The residue I'd look at first on this target is a glutamate on a helix, with small alanines just before it and an arginine just after. It gives a binder a charge to answer right beside a surface that large side chains can lie flat on. The target is a four helix bundle protein from Gemmatimonadota, and the binder is a 63-residue miniprotein.

Target sequence: MPPTLTPDTLSDRLIDFGAAVCEAIRELPKGLVTNHLARQVIRSATSPAANYAEARSAESRRDFVHKMQVCLKELRETSLWLRFAARLGGPKAEVGALEAECQELIAVFVRSINTAKASGSQRRGATS
Starting binder: GEYEEMEKEFYKAAKRLKDALRSGGSDYPEEIEELITYFSGNPSPFTVKTLIALIKKIIERFA

This is the structural model for those sequences.
Amino acid sequence: MPPTLTPDTLSDRLIDFGAAVCEAIRELPKGLVTNHLARQVIRSATSPAANYAEARSAESRRDFVHKMQVCLKELRETSLWLRFAARLGGPKAEVGALEAECQELIAVFVRSINTAKASGSQRRGATS
Amino acid sequence: GEYEEMEKEFYKAAKRLKDALRSGGSDYPEEIEELITYFSGNPSPFTVKTLIALIKKIIERFA
């Protein structure tokens, strides 16, 4: 049964994802290339939680969509780095599970962005 | 005010992360400390709360 997704559960899911990636990347072999990859993926994997929190505080639909698109871009970048991590000696089972979760999160953001764009005819409040 | 209290909690959590990273040894990418820089953008209260939760979750996993 698919879990019910709310802003709070999505936020928790992004937090768990970012933390799990940081843990997995810790296990990469040390080296120039892998250290560079670690820097990139730590930023890209934790950024969605922060940007989604900013999207929840958005003042307009346009601002919300923009911040959601940043989350999506960072998740796609994270997917790329996770694929590299698996090839550079990362823990394959753990990285594979994180890649799968990353793809599920990407799908969530794509759907949310499309829904927000379809709601583009919403009227502003009378007092604003 | 309330934001300043959340700011204090954030830096307390950030210090705990730095301490946990040092006890985790040299195999750990030092770039995780860059998470602390998220606060420089004067984030919303939701964002501060989220950053605190993220730091705590990372510490849990590193334990």

That glutamate is the target's Glu23. In the starting model, the binder's Arg61 forms a salt bridge with it and lies over Ala19 and Ala20. Nearby, the binder's Lys57 pairs with the target's Asp16, and its Phe62 covers Cys22, Glu23 and Arg26. Helix 3 of the binder carries all three, while helix 2 and the loops reach the rest of the site. Everything below, structures and outcomes alike, is a model's prediction, and no experiment has checked any of it. Each step starts from the best design so far.

Step 1 is D27E/Y28N, two neighbors in the loop before helix 2. The pair is predicted to be strongly unfavorable for binding, so the starting design stays. Tyr28 had been resting on the target's Arg26, and Asp27 only grazed Lys30. With both changes in, the model can't place the binder with confidence. Asn28 is smaller and has no aromatic ring, which probably leaves Arg26 poorly covered.

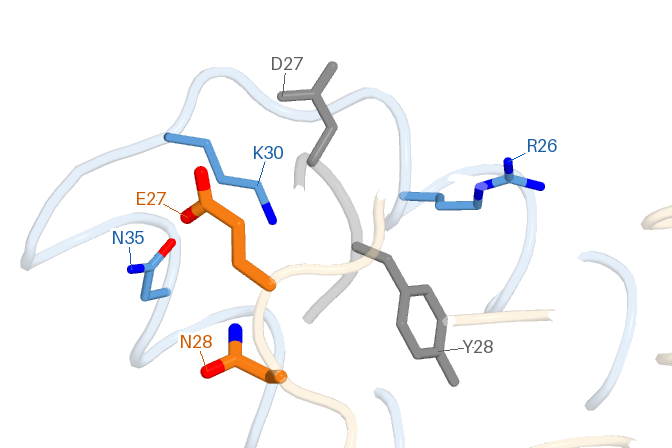
Y28N and D27E laid onto the earlier design's pose, near the target's Arg26, Lys30 and Asn35, with the old side chains gray, the new ones orange and the target blue. Here and below, any dashes link polar atoms that lie close in one sampled model; the discussion ignores those that don't recur across predictions.

Step 2 is Y38E/T47S, one change in the loop after helix 2 and one on helix 3. After Y38E/T47S, the binder is expected to hold on to the target more loosely than the running best does, and the changes are dropped. Tyr38 had used its side chain to hydrogen-bond the backbone of the target's Ser47 while covering Ala50. Thr47 had touched Ala53 and Glu54, with a hydrogen bond to Glu54. No dependable placement survives. A charged Glu38 is likely a poor stand-in for an aromatic ring beside Ala50.

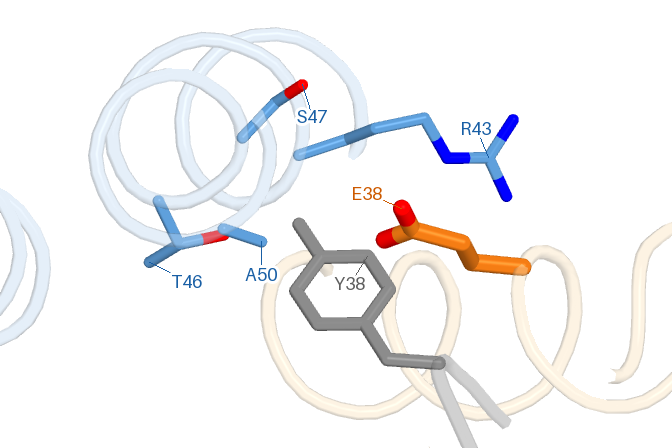
Y38E laid onto the earlier design's pose, with the target's Arg43, Thr46, Ser47 and Ala50.

Step 3 is Y28R/S44N/A53V, touching two loops and helix 3. With these changes, the binder may well bind the target less avidly, by the model's estimate, and the starting design remains the best. Tyr28 had covered Arg26, Ser44 had hydrogen bonds to Glu54 and Ser57, and Ala53 had only brushed Ile15. The model loses its grip on where the binder sits. One plausible contributor is charge: Arg28 brings a second positive group toward the target's Arg26.

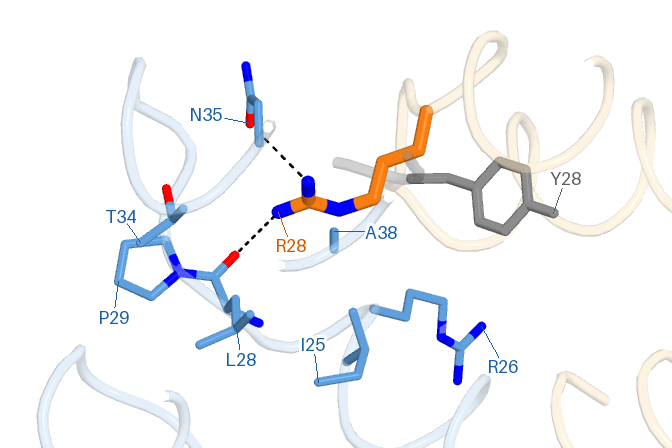
Y28R near the target's Ile25, Arg26, Leu28, Asn35 and Ala38.

Step 4 is S44A/T50I, a loop residue and one in the middle of helix 3. The pair is predicted to be strongly unfavorable for binding, and it isn't kept. Ser44 had bonded to Glu54 through its backbone and also to Ser57, while Thr50 had nestled against Ile15, Ala49 and Ala53. Afterward there is no trustworthy pose to read contacts from. Ala44 has no hydroxyl to offer, which may cost the bond to Ser57, though T50I could matter just as much.

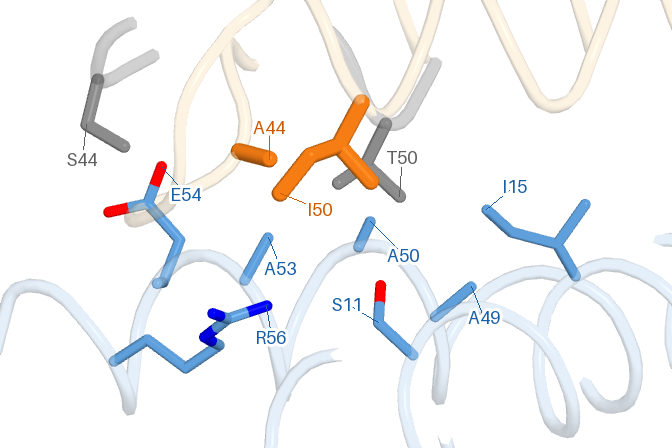
T50I and S44A laid onto the earlier design's pose, with the target's Ile15, Ala49, Ala53 and Glu54 among the residues drawn.

Step 5 is F46Y/L54I, both on helix 3. After F46Y/L54I, the binder is predicted to hold on to the target more loosely than the running best does, so neither change is carried forward. Phe46 had made only slight contact with Ala53 and Ser57, and Leu54 had packed against Ile15 and Thr46. The new placement is too uncertain to compare. Both swaps are conservative, and the earlier contacts don't explain why they should cost so much.

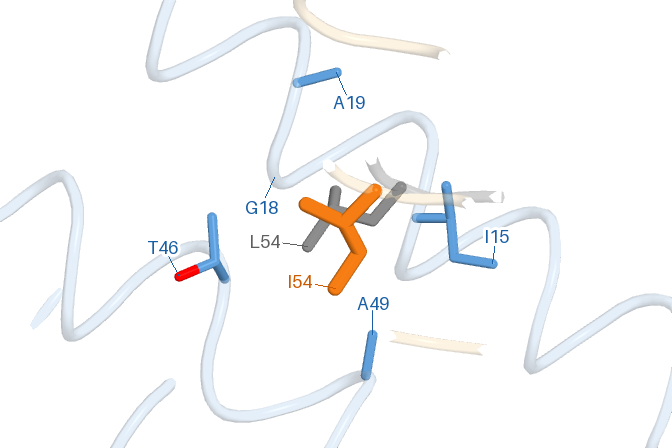
L54I near the target's Ile15, Gly18, Ala19, Thr46 and Ala49.

Step 6 is Y28F/E31D, in the loop and on helix 2. With Y28F/E31D, the binder may well bind the target less avidly, again as a prediction, and the starting design stands. Tyr28 had covered Arg26, and Glu31 had lain against Arg39. The model doesn't commit to a pose for the pair. Phe28 keeps the ring and loses only a hydroxyl, while Asp31 keeps the charge on a shorter side chain that may reach Arg39 less well. The step can't say which change hurts.

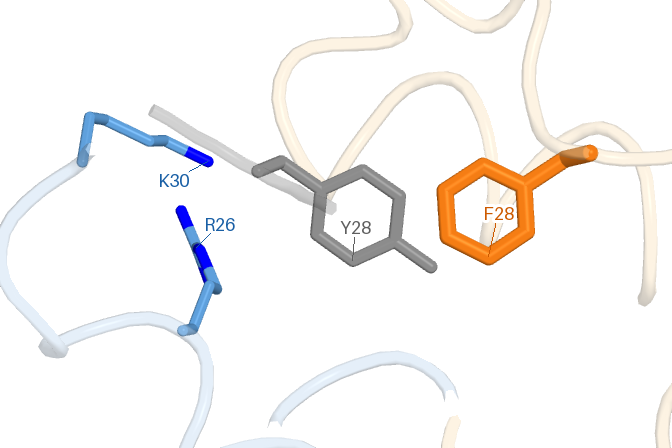
Y28F laid onto the earlier design's pose, with the target's Arg26 and Lys30.

Step 7 is K57N/R61L/F62Y, three changes near the end of helix 3. Together they are predicted to be strongly unfavorable for binding, and they are rejected. Lys57 had paired with Asp16 and Arg61 with Glu23, while Phe62 had covered Cys22, Glu23 and Arg26. None of this can be located confidently afterward. The likeliest cost is charge, since Asn57 and Leu61 are both neutral and leave two target acids without partners.

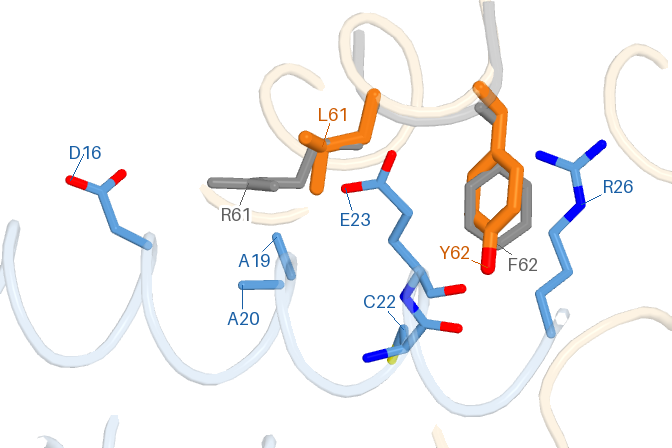
R61L and F62Y laid onto the earlier design's pose, with the target's Asp16, Ala19, Ala20, Cys22, Glu23 and Arg26.

Step 8 is R61D/F62Y, on the same stretch of helix 3. After R61D/F62Y, the binder is predicted to hold on to the target far more loosely than the running best does, and the starting design stays in place. Arg61 had matched Glu23 and lain along Ala19 and Ala20, with Phe62 alongside. The modelled complex loses its definition. Asp61 would set a negative charge against Glu23, which probably repels, although F62Y is along for the ride.

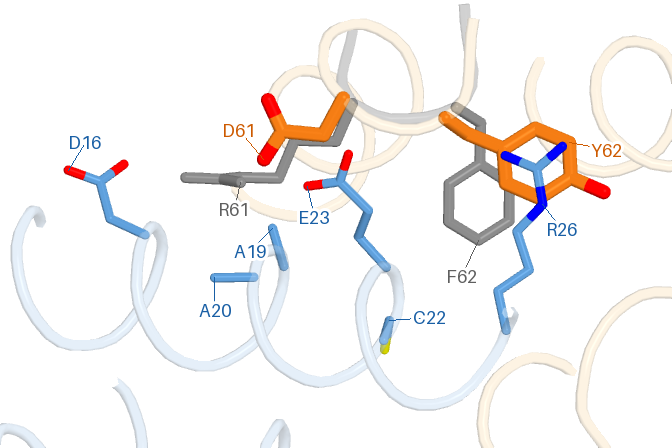
R61D and F62Y laid onto the earlier design's pose, with the target's Asp16, Ala19, Ala20, Cys22, Glu23 and Arg26.

Step 9 is D27F/P29I, on either side of Tyr28. With D27F/P29I, the binder may well bind the target just as before, according to the model. That is no reason to switch, so the starting design is kept. Asp27 had scarcely met Lys30, whereas Phe27 now lies against it. Residue 29 has no steady contact with the target in either version. The extra contact at Lys30 seems to be worth little here, perhaps because that lysine is a flexible, charged partner for a greasy ring.

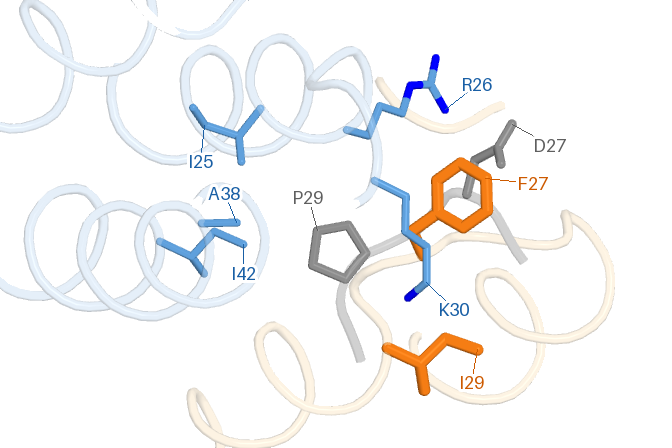
D27F and P29I, with the target's Ile25, Arg26, Lys30, Ala38 and Ile42.

Step 10 is S44G/R61Q, pairing a loop residue with one on helix 3. It is predicted to be strongly unfavorable for binding, and the changes are discarded. Ser44 had hydrogen bonds to Glu54 and Ser57, and Arg61 had its salt bridge to Glu23. The model gives no firm placement for the new version. Gln61 is polar but uncharged, so it can't replace that salt bridge, and Gly44 has no side chain at all. Either loss could matter.

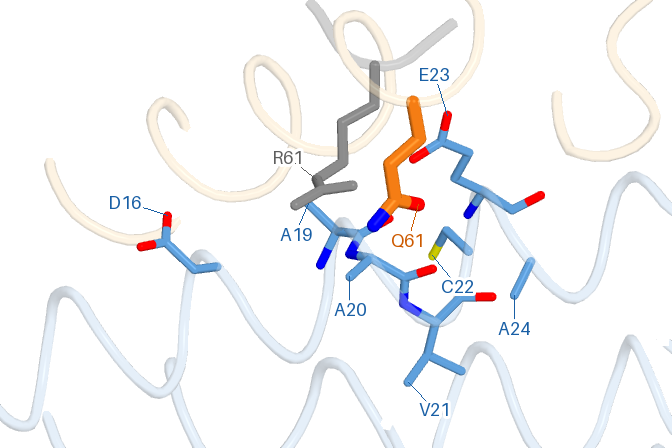
R61Q laid onto the earlier design's pose, with the target's Asp16, Ala19, Ala20 and Glu23 among the residues drawn.

Step 11 is Y28F/L51Q, in the loop and on helix 3. After Y28F/L51Q, the binder is predicted to hold on to the target more tightly than the running best does, and this becomes the best design so far. Tyr28 had met only Arg26, while Phe28 touches Ile25, Arg26, Leu28, Asn35 and Ala38. Leu51 had just brushed Ala50, and Gln51 has no steady contact. Tyr38 lets go of Ala50 and Ser44 loses its hydrogen bonds, so the gain isn't uniform. A ring without a hydroxyl probably suits this mostly greasy patch, but the two changes aren't separated.

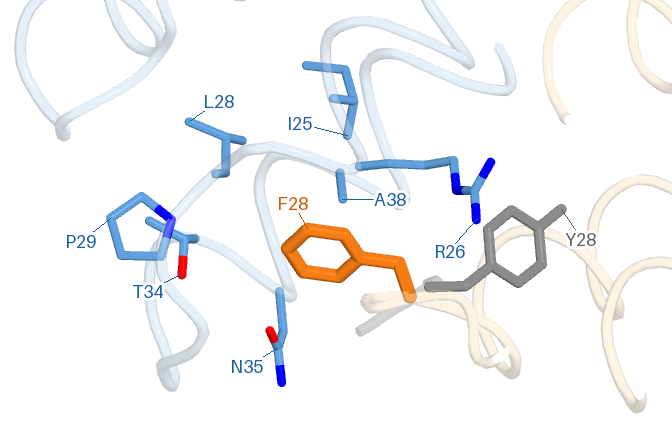
Y28F near the target's Ile25, Arg26, Leu28, Asn35 and Ala38.

Step 12 is D27P/L35A, in the loop and on helix 2. With D27P/L35A, the binder may well bind the target more avidly, the model suggests, and it takes over as the best design so far. Asp27 had touched Lys30. Pro27 meets both Arg26 and Lys30, and its backbone hydrogen-bonds Lys30. Leu35 had packed against Ile42 and Thr46, while the smaller Ala35 sits against Ile42 and Arg43. Elsewhere Ile32 reaches Cys22 and Ile36 reaches Thr46, though Phe28 gives up Arg26. Losing an acid next to two basic residues looks like a cost on paper, so the new contacts presumably outweigh it.

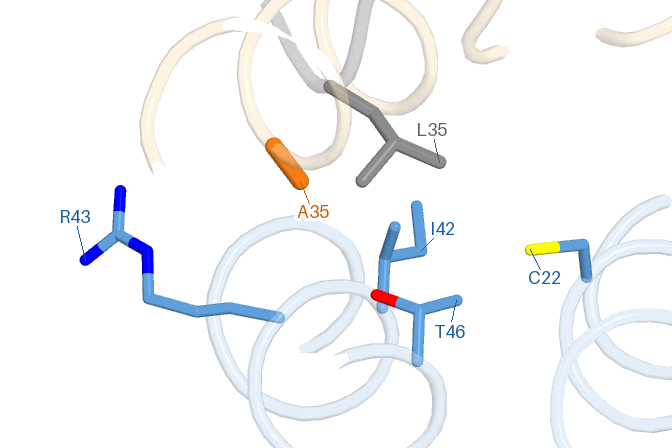
L35A near the target's Cys22, Ile42, Arg43 and Thr46.

Step 13 is Q51N/K57E, both on helix 3. The pair is predicted to be strongly unfavorable for binding, so the step 12 design carries on. Gln51 had barely met Ala50, but Lys57 had packed on Ile15 and Ala19 and paired with Asp16. The complex no longer resolves into a reliable pose. Glu57 would face Asp16 with a matching negative charge, a likely source of repulsion.

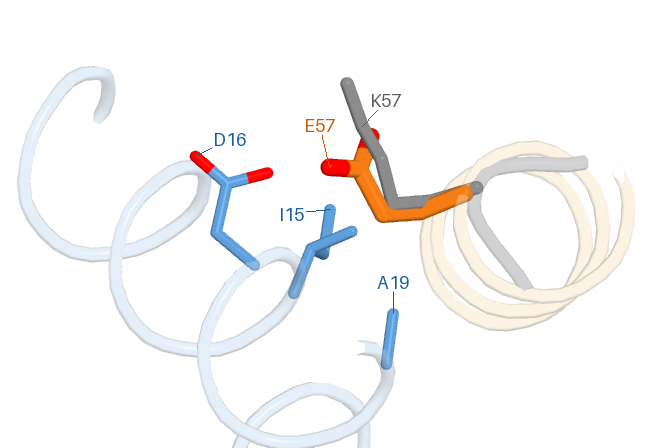
K57E laid onto the earlier design's pose, with the target's Ile15, Asp16 and Ala19.

Step 14 is P27F/F46S/L54S, one change in the loop and two on helix 3. After these changes, the binder is expected to hold on to the target far more loosely than the running best does, and they aren't kept. Pro27 had its contacts with Arg26 and Lys30, Phe46 had lain on Ser57, and Leu54 had packed against Ile15 and Thr46. The prediction offers no settled arrangement in their place. Ser54 is small and polar where a greasy side chain had been, which may be part of the problem.

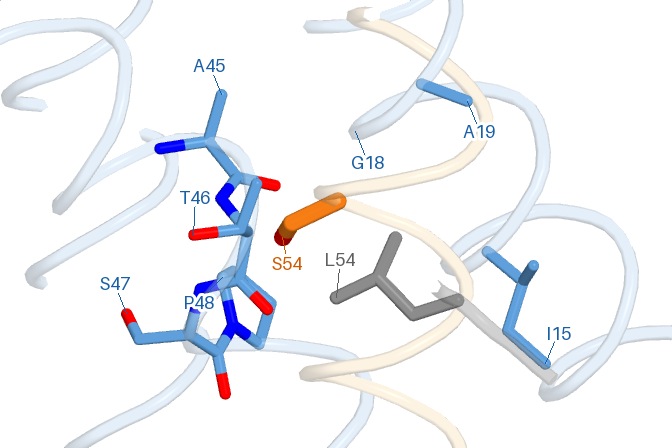
L54S laid onto the earlier design's pose, with the target's Ile15, Gly18, Ala19 and Thr46 among the residues drawn.

Step 15 is F28Y/F46Y/K57F, in the loop and on helix 3. With these three, the binder may well bind the target much less avidly, on the model's reckoning, and the step 12 design remains. Phe28 had touched Ile25, Leu28, Asn35 and Ala38, Phe46 had covered Ser57, and Lys57 had paired with Asp16. No pose comes out with confidence. Phe57 has no charge to offer Asp16, a probable loss, but the two added hydroxyls can't be ruled out.

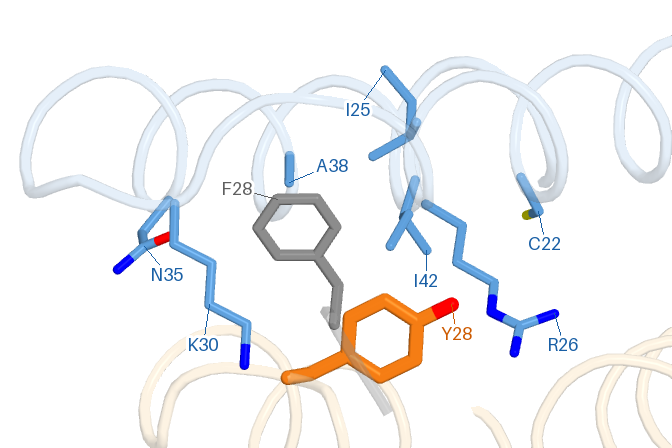
F28Y near the target's Ile25, Arg26, Asn35 and Ala38, among other residues drawn.

Step 16 is E34D/R61L, on helices 2 and 3. It is predicted to be unfavorable for binding, and the step 12 design stays. This time the pose is clear enough to read. Asp34 keeps the salt bridge to Arg39 that Glu34 had. Leu61 still touches Ala19 and Glu23 but loses Ala20 and the salt bridge, and Lys57 also lets go of Asp16. Ile32 and Ile36 drop contacts too. The missing positive charge at 61 is the likeliest reason.

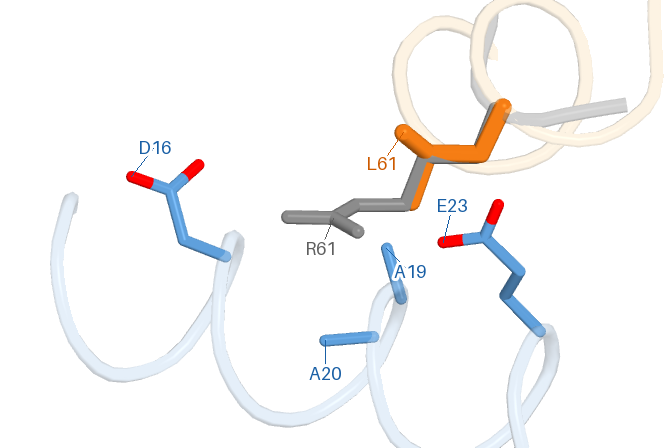
R61L near the target's Asp16, Ala19, Ala20 and Glu23.

Step 17 is E34D/I36F/F46K, two changes on helix 2 and one on helix 3. After E34D/I36F/F46K, the binder is predicted to hold on to the target more tightly than the running best does, and it becomes the best design so far. Asp34 again keeps the salt bridge to Arg39, and Phe36 covers Thr46 just as Ile36 did. Phe46 had lain on Ser57, while Lys46 lies along Arg56 despite the like charges. Ser44 regains its bond to Ser57, Thr47 bonds the backbone of Glu54, and Gln51 meets Ala50. The contacts don't show which change helps, and Lys46 beside Arg56 looks more like a tolerated cost than a benefit.

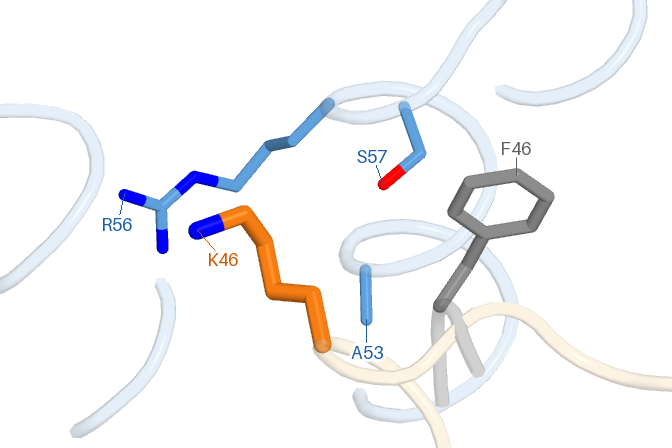
F46K near the target's Ala53, Arg56 and Ser57.

Step 18 is S26F/E31I/A53K, spread over the loop, helix 2 and helix 3. With these, the binder may well bind the target much less avidly, as modelled, and the step 17 design is retained. Phe26 gains Arg26, and Lys53 gains Ile15 and a salt bridge to Asp12. Against that, Ile31 swaps Glu31's salt bridge to Arg39 for contact with Ile42, Pro27 loses Arg26 and Lys30, and Phe28 loses Leu28. An uncharged residue facing Arg39 is a plausible part of the cost.

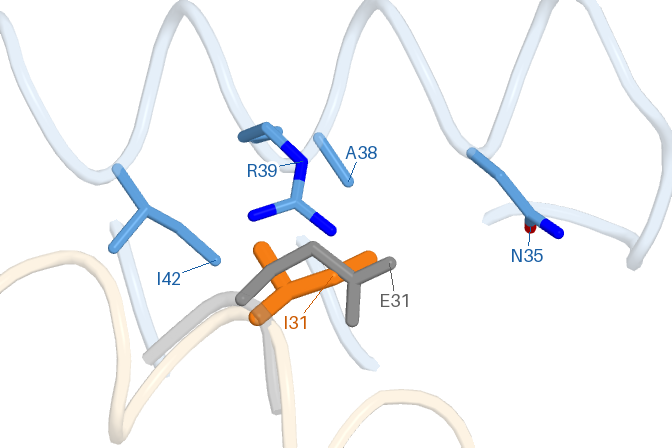
E31I near the target's Asn35, Ala38, Arg39 and Ile42.

The overall best is therefore the step 17 design, predicted to be far better than the start. It carries D27P, Y28F, E34D, L35A, I36F, F46K and L51Q.

Final binder: GEYEEMEKEFYKAAKRLKDALRSGGSPFPEEIEDAFTYFSGNPSPKTVKTQIALIKKIIERFA

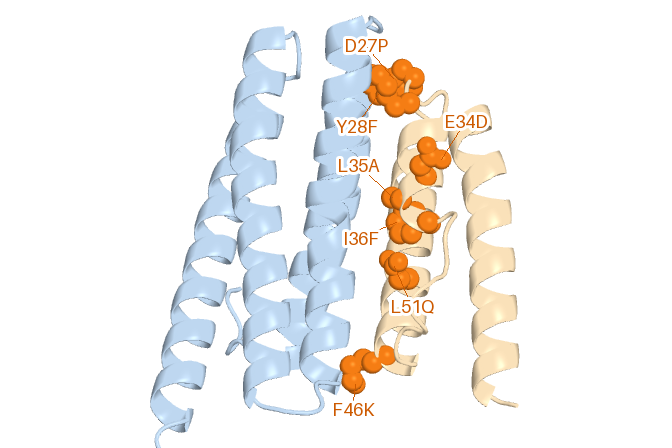
The whole final complex, with the target pale blue, the binder pale orange and the side chains that differ from the start shown as orange spheres.

So what does this target want? The predictions favor positive charge on helix 3 at 57 and 61, facing the target's Asp16 and Glu23. Neutral or acidic replacements at either position appear only in losing steps, though always with company. Keep Phe62 beside Arg61, with the caveat that F62Y was only ever tried alongside changes at 61. Leu54 fills a greasy spot near Ile15 and Thr46, and neither Ile nor Ser does well there in combination. Thr47 and Thr50 are best left alone on the same thin evidence.

On the other side, position 28 favors an aromatic ring, probably Phe, although Y28F loses in one pairing and wins in another. Pro27 comes with good contacts to Arg26 and Lys30. On helix 2, acids at 31 and 34 suit Arg39, and Asp works at 34. Small Ala35 and large Phe36 both belong to the best design, but neither was tested alone. Ser44 is worth keeping for Glu54 and Ser57, even if one winning step manages without those bonds.

What to avoid is acid facing Asp16 or Glu23, extra positive charge at 28 near Arg26, and loss of the acid facing Arg39. Lys46 is the odd one out: it sits in the best design next to Arg56, so I'd treat it as tolerated, not as a rule to copy.